# Substitutions in a minibinder against a Sphingomonas helix-turn-helix protein

The target was a helix-turn-helix protein from Sphingomonas aurantiaca, possibly a single domain of it.

Target sequence: MPNERPPTKKEMDAKLGMDTEAPTQQQIAKLLGCSARHIGSLIAAGHLTKGGDMRRLITEWVEYQIGLRREGKSRG

Starting binder: SYSEAVLEILLDILEVYIMKIFQDVLEESDYKRDRELTEKLREKIREFGRKFYEENIDFFKEHNISLNRFIEGLEKELEKIKDKYLN

Here is the predicted structure of the unmutated complex.
Amino acid sequence: MPNERPPTKKEMDAKLGMDTEAPTQQQIAKLLGCSARHIGSLIAAGHLTKGGDMRRLITEWVEYQIGLRREGKSRG
Amino acid sequence: SYSEAVLEILLDILEVYIMKIFQDVLEESDYKRDRELTEKLREKIREFGRKFYEENIDFFKEHNISLNRFIEGLEKELEKIKDKYLN
Repeated sequence: MPNERPPTKKEMDAKLGMDTEAPTQQQIAKLLGCSARHIGSLIAAGHLTKGGDMRRLITEWVEYQIGLRREGKSRG
Repeated sequence: SYSEAVLEILLDILEVYIMKIFQDVLEESDYKRDRELTEKLREKIREFGRKFYEENIDFFKEHNISLNRFIEGLEKELEKIKDKYLN
């Protein structure tokens, strides 16, 4: 039987013990090094998308952080 | 090839960790782009890569992906992120 097909992204997530498609707030908090409460507040404020996959959430978080810095630089 | 396809999928998954490392280093450097920042980013990515490879050695052996090829892939993804956010 052919066994030479590469795994799908979902299969690879499972192999590596990861869940990048449907992370919990605690999994997101662990990735970002902050509290789950802080993640919840960012979602409530509209900076992070509720139910977003890990890639979307990390991108939103990075852009939010850079945006805060640019606003400070623009004023200063 | 099979090994390259597996590596591409793996790097797509690991991009989230590369982004996290990128942001951590930026915060530590107070968002100043200079040679020290670039070297610290590379150092942290290579450190992550070696640790990940070691922790998942059976996976990399199964798919015939060398440490050097994996590190090169991570560094290529880091360069894309740098181009997007530091220019």

All structures and binding outcomes below were computed, not measured.

## 1. Y2->L and I13->A

In the binder's first helix, Y2 lay against target E4, R5 and P6, and I13 against target K9, M12 and M18. The mutant ranked worse than the starting design. It docked differently, with L2 on target K15 and L16, and A13 on target T59 and V62. Shrinking both side chains may have removed anchors for the original pose.

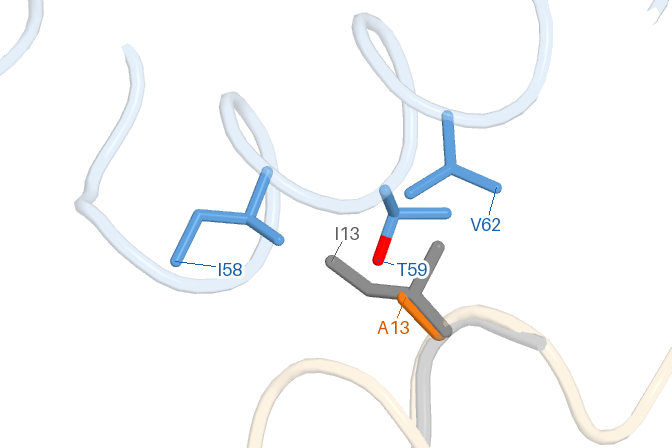
I13->A near target I58, T59 and V62, with the old binder overlaid on the new pose (old side chain gray, new orange, target blue). Throughout, dashed lines are the polar contacts of just the one model drawn; only those that persist from model to model count as bonds in the text.

## 2. A5->K and E15->V

Binder A5 touched target P6, and E15, further along helix 1, formed a salt bridge with target R55. The mutant outperformed the starting design in silico and became the running best. K5 still touched P6, while V15 packed against R55. Arginine's hydrocarbon stem can suit a nonpolar neighbour, although either substitution could have supplied the gain.

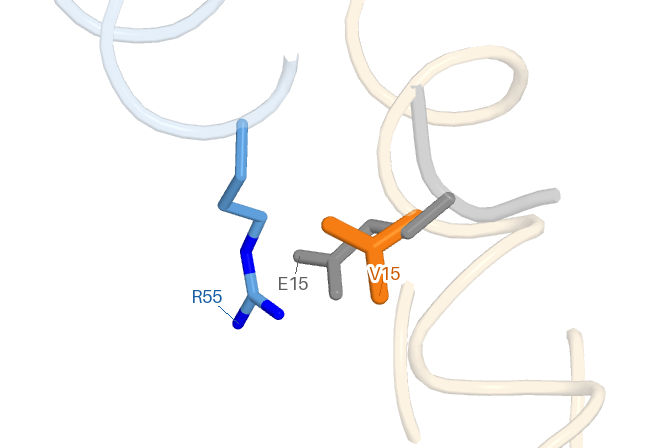
E15->V beside target R55.

## 3. Y31->F and E62->D

Binder loop residue Y31 rested on target R69, whereas E62 in helix 2 had no stable partner in the running best. Predicted binding was weaker. F31 still met R69 and D62 remained unengaged, so the contacts left the decline unexplained.

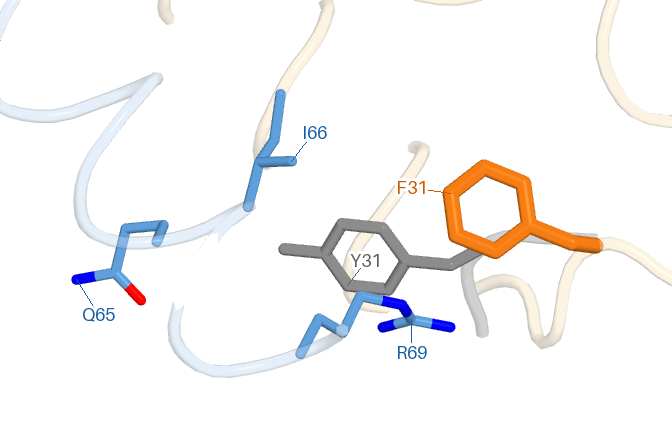
Y31->F near target Q65, I66 and R69.

## 4. Y2->G and E27->Q

Binder Y2 covered target R5 and P6, and E27, late in helix 1, grazed target Q65. The modelled interface deteriorated. G2 made no lasting contact, Q27 only brushed target R69, and binder D30 and Y31 lost their salt bridge and packing with that arginine. Looser contact at both ends of the helix probably outweighed a new backbone hydrogen bond between binder D12 and target R55.

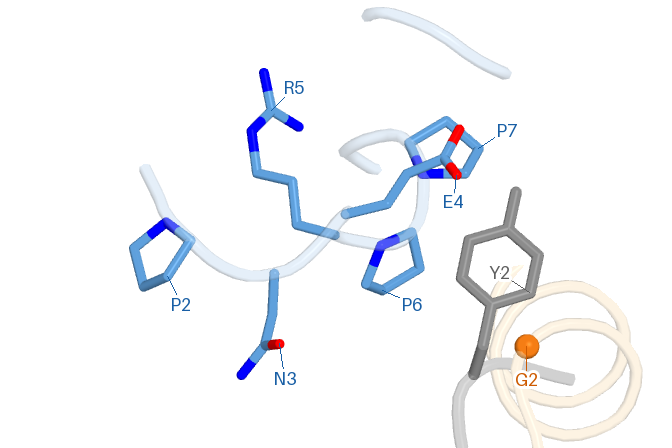
Y2->G beside target E4, R5 and P6.

## 5. K5->A and E27->L

Binder K5 sat on target P6, while E27 just reached target Q65. This mutant ranked far worse than the running best. A5 and L27 made much the same contacts. Binder Q23 picked up target W61 and binder D30 lost its salt bridge to target R69, but these shifts hardly explained so large a drop.

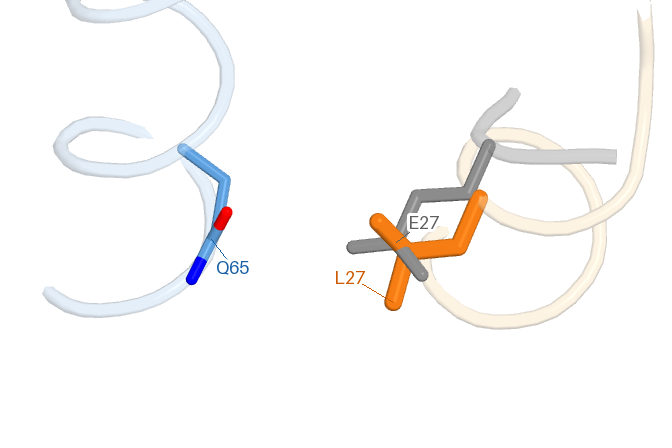
E27->L beside target Q65.

## 6. I13->S and D30->Y

Binder I13 nestled among target K9, M12 and M18, and loop residue D30 paired with target R69. The substitutions were predicted to be severely damaging, and no reliable pose emerged. Serine offered little to the methionines and tyrosine could not match arginine's charge, so either might have been responsible.

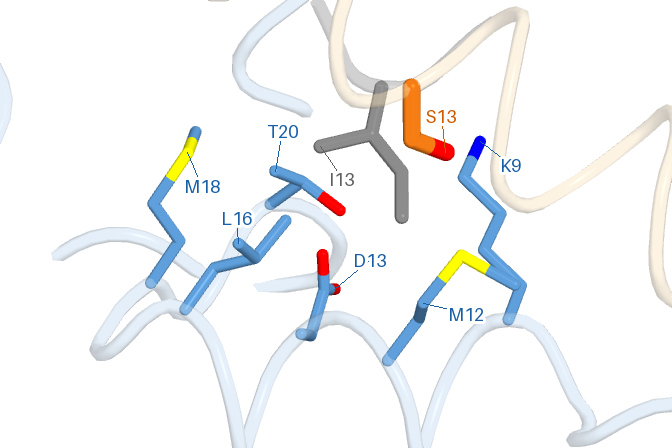
I13->S overlaid on the earlier pose, near target K9, M12 and M18.

## 7. F22->Y and K84->R

Binder F22 in helix 1 contacted target V62, and K84 in helix 3 made a salt bridge with target E63. The mutant underperformed in silico. Neither new residue held a steady contact, and binder M19, Q23 and L26 lost their packing on target V62, Q65 and I66, respectively. Chemically modest changes apparently loosened the fit along this target helix.

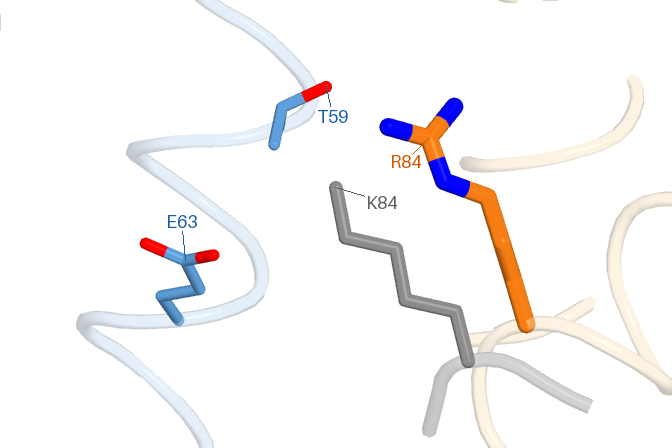
K84->R near target T59 and E63.

## 8. V15->S and Q23->L

In binder helix 1, V15 leaned on target R55 and Q23 on target Q65. Predicted binding weakened. S15 scarcely reached R55, and although L23 touched both target W61 and Q65, binder F22 and L26 lost contact with target V62 and I66. The packing surrendered may have exceeded what leucine added.

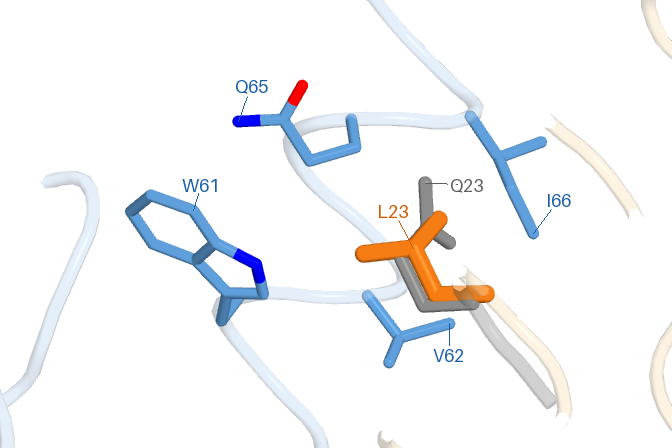
Q23->L among target W61, V62, Q65 and I66.

## 9. K20->A and E27->M

Binder K20 stretched from helix 1 across target L31 and L32, while E27 skimmed target Q65. The pair ranked worse. M27 packed on Q65, but A20 reached only L31, and the salt bridge from binder D30 to target R69 disappeared. Lysine's long stem may have covered the two leucines in a way alanine could not.

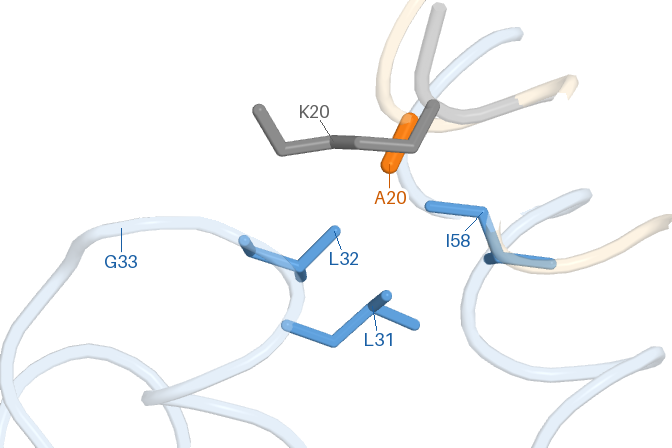
K20->A near target L31, L32 and I58.

## 10. D12->V, Y31->M and F52->M

Binder D12 in helix 1 formed salt bridges with target K9 and R55, Y31 touched target R69, and F52 in helix 2 met target L16. Predicted binding was much weaker, and the model could not place the binder with confidence. Losing an acid between two positive charges was a plausible cause, though two aromatic rings went with it.

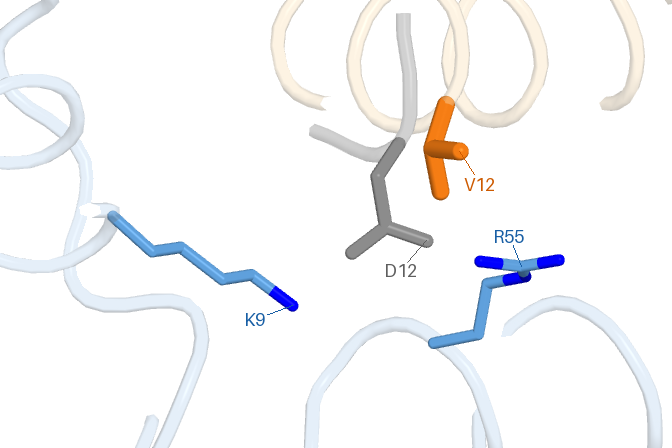
D12->V overlaid on the earlier pose, near target K9 and R55.

## 11. D30->N and E62->I

Binder D30 was salt-bridged to target R69, and E62 had no persistent contact. These substitutions were predicted to be tolerated, ranking about level with the running best, which was retained. N30 hydrogen-bonded to R69, while I62 found no partner. A neutral polar group could apparently stand in for the charge.

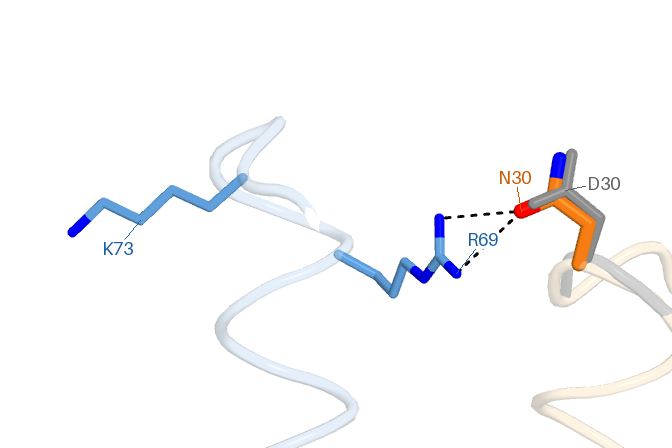
D30->N near target R69 and K73.

## 12. I13->F and K20->E

Binder I13 fitted against target K9, M12 and M18, and K20 against target L31 and L32. The mutant underperformed badly in silico and had no dependable pose. A rigid ring may have crowded the methionines, or a carboxylate may have suited the leucines poorly.

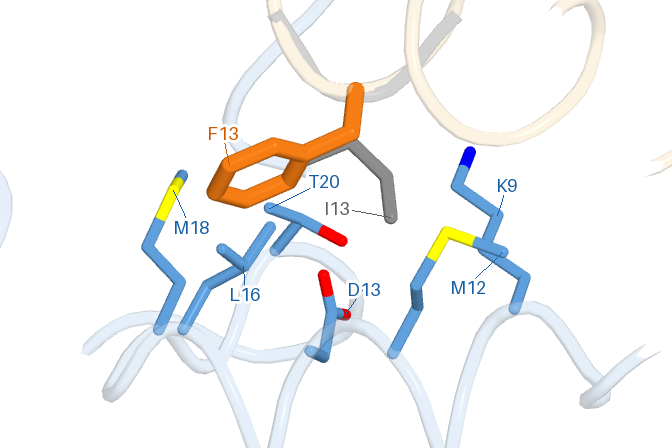
I13->F overlaid on the earlier pose, near target K9, M12 and M18.

## 13. K20->R, Y31->R and E62->Y

Binder K20 contacted target L31 and L32, Y31 contacted target R69, and E62 lacked a regular partner. The combination ranked far worse, again without a trustworthy pose. Binder R31 might have been repelled by target R69, and the broad tip of binder R20 might have fitted the leucines poorly, but neither effect was isolated.

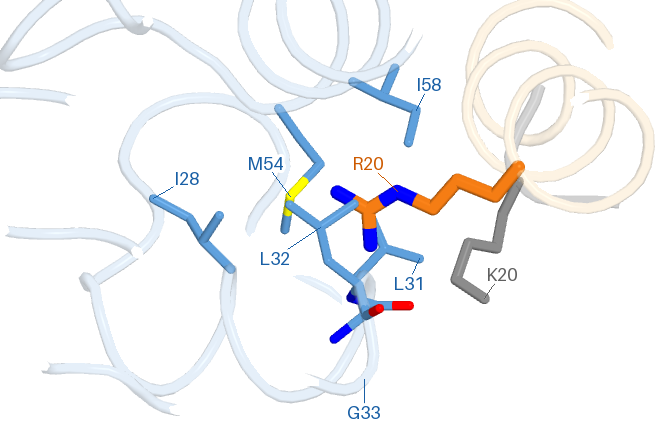
K20->R overlaid on the earlier pose, near target L31, L32 and I58.

## 14. V16->I, Q23->I and L26->M

Along binder helix 1, V16 touched target M54, R55 and I58, Q23 touched target Q65, and L26 touched target I66. The modelled interface improved, making this mutant the running best.

I16 kept its partners and added target T20 and L31, I23 spanned target V62 and Q65, and M26 had no steady contact. Binder K20 also reached target I58, and binder D12 gained a backbone hydrogen bond with target R55, though binder F22 left V62. Isoleucine's extra carbon at position 16 plausibly filled the hydrophobic site better, but the three substitutions shared the credit.

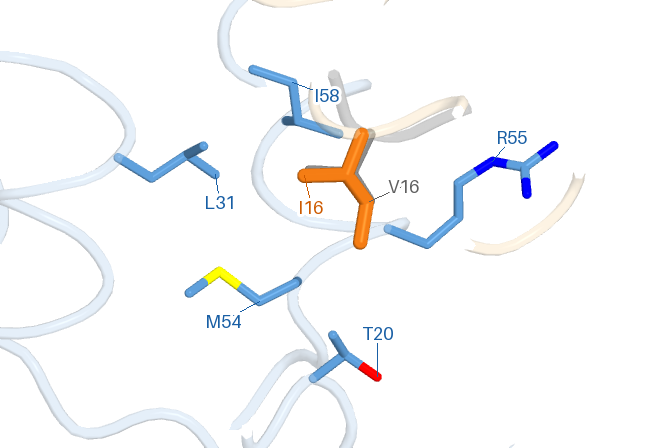
V16->I among target T20, L31, M54, R55 and I58.

## 15. D12->Q and D30->I

Binder D12 formed salt bridges with target K9 and R55, and D30 with target R69, each also making a backbone hydrogen bond to its arginine. Replacing both was predicted to be highly damaging. Q12 made only a hydrogen bond to R55, I30 merely packed on R69, and binder I13, K20 and Y31 each lost a contact. Unlike N30 earlier, I30 had no polar side chain, and removing both acids probably left the target's positive charges poorly satisfied.

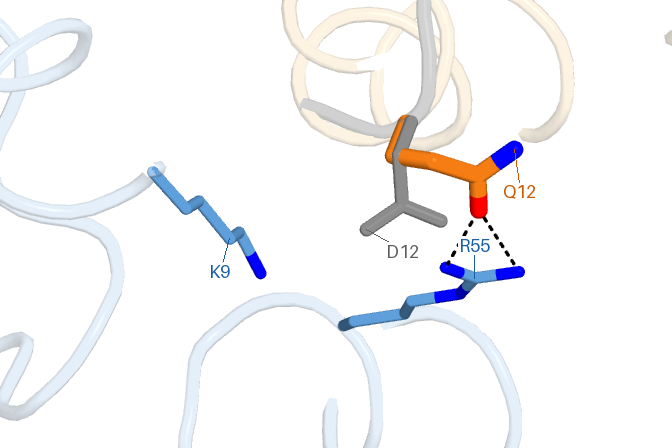
D12->Q near target K9 and R55.

## 16. I13->L and E27->I

In the running best, binder I13 contacted target K9, M12 and L16, while E27 barely met target Q65. Predicted binding was stronger, and both substitutions were carried forward.

L13 touched target K9, M12, D13, M18 and T20, and I27 packed on Q65. Binder L14 gained target M18, and binder N56 and F59 gained target L16. Leucine's shape may have seated the helix better where alanine and serine were too small and phenylalanine too bulky. I27 may have helped too, but hydrophobicity alone was an unlikely reason, since the L27 and M27 mutants had ranked worse.

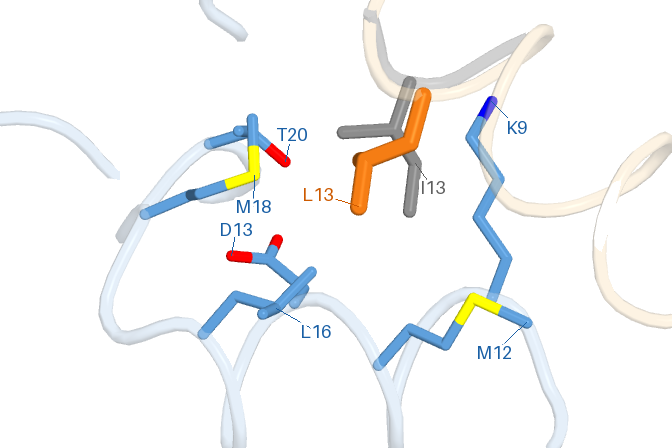
I13->L among target K9, M12, D13, M18 and T20.

## 17. Y2->E, I9->L and L10->F

Early in binder helix 1, Y2 lay along target E4, R5 and P6, I9 on target K9 and M12, and L10 on target M12. This mutant underperformed the running best in silico. E2 only brushed E4 and R5, L9 moved to P6, and F10 touched target M12 and K15. Binder D12 also lost its salt bridge to K9. Despite new contacts from binder Y17 and F59, the target's N-terminal region seemed less well held.

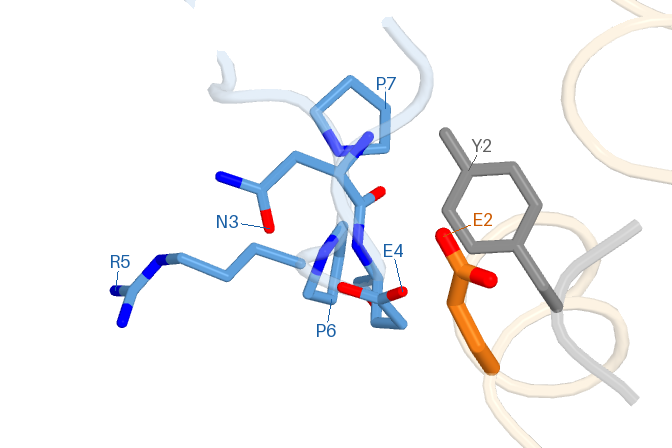
Y2->E near target E4, R5 and P6.

## The best design and what the target favors

Mutant 16 was the best overall and ranked far better than the start, with a confidently predicted interface. It carried A5->K, I13->L, E15->V, V16->I, Q23->I, L26->M and E27->I.

Final binder: SYSEKVLEILLDLLVIYIMKIFIDVMIESDYKRDRELTEKLREKIREFGRKFYEENIDFFKEHNISLNRFIEGLEKELEKIKDKYLN

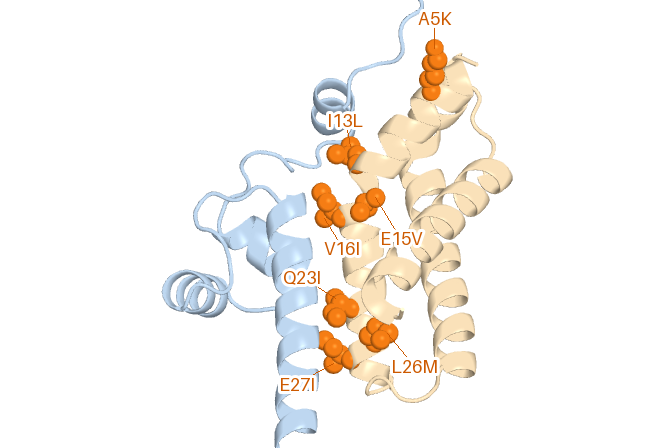
The final complex, with the target pale blue, the binder pale orange and side chains changed from the start as orange spheres.

The predictions favored a largely hydrophobic face on binder helix 1, with medium-sized aliphatic residues: L13 against target M12 and M18, I16 against target L31, M54 and I58, and I23 and I27 near target Q65. Binder F52, F59 and Y85 added aromatic packing from the other helices. Every mutant replacing binder Y2, K20 or Y31 ranked worse, suggesting value in tyrosine at both edges and lysine across the target's leucines.

For the target's basic residues, the models favored an acid at binder position 12, between target K9 and R55, and aspartate or asparagine at position 30, facing target R69. The salt bridge from position 15 appeared dispensable. Because substitutions always came in groups, these preferences remained inferences, but the predictions argued against very small or aromatic residues at binder position 13, neutralizing position 12, and placing a hydrophobic side chain at position 30.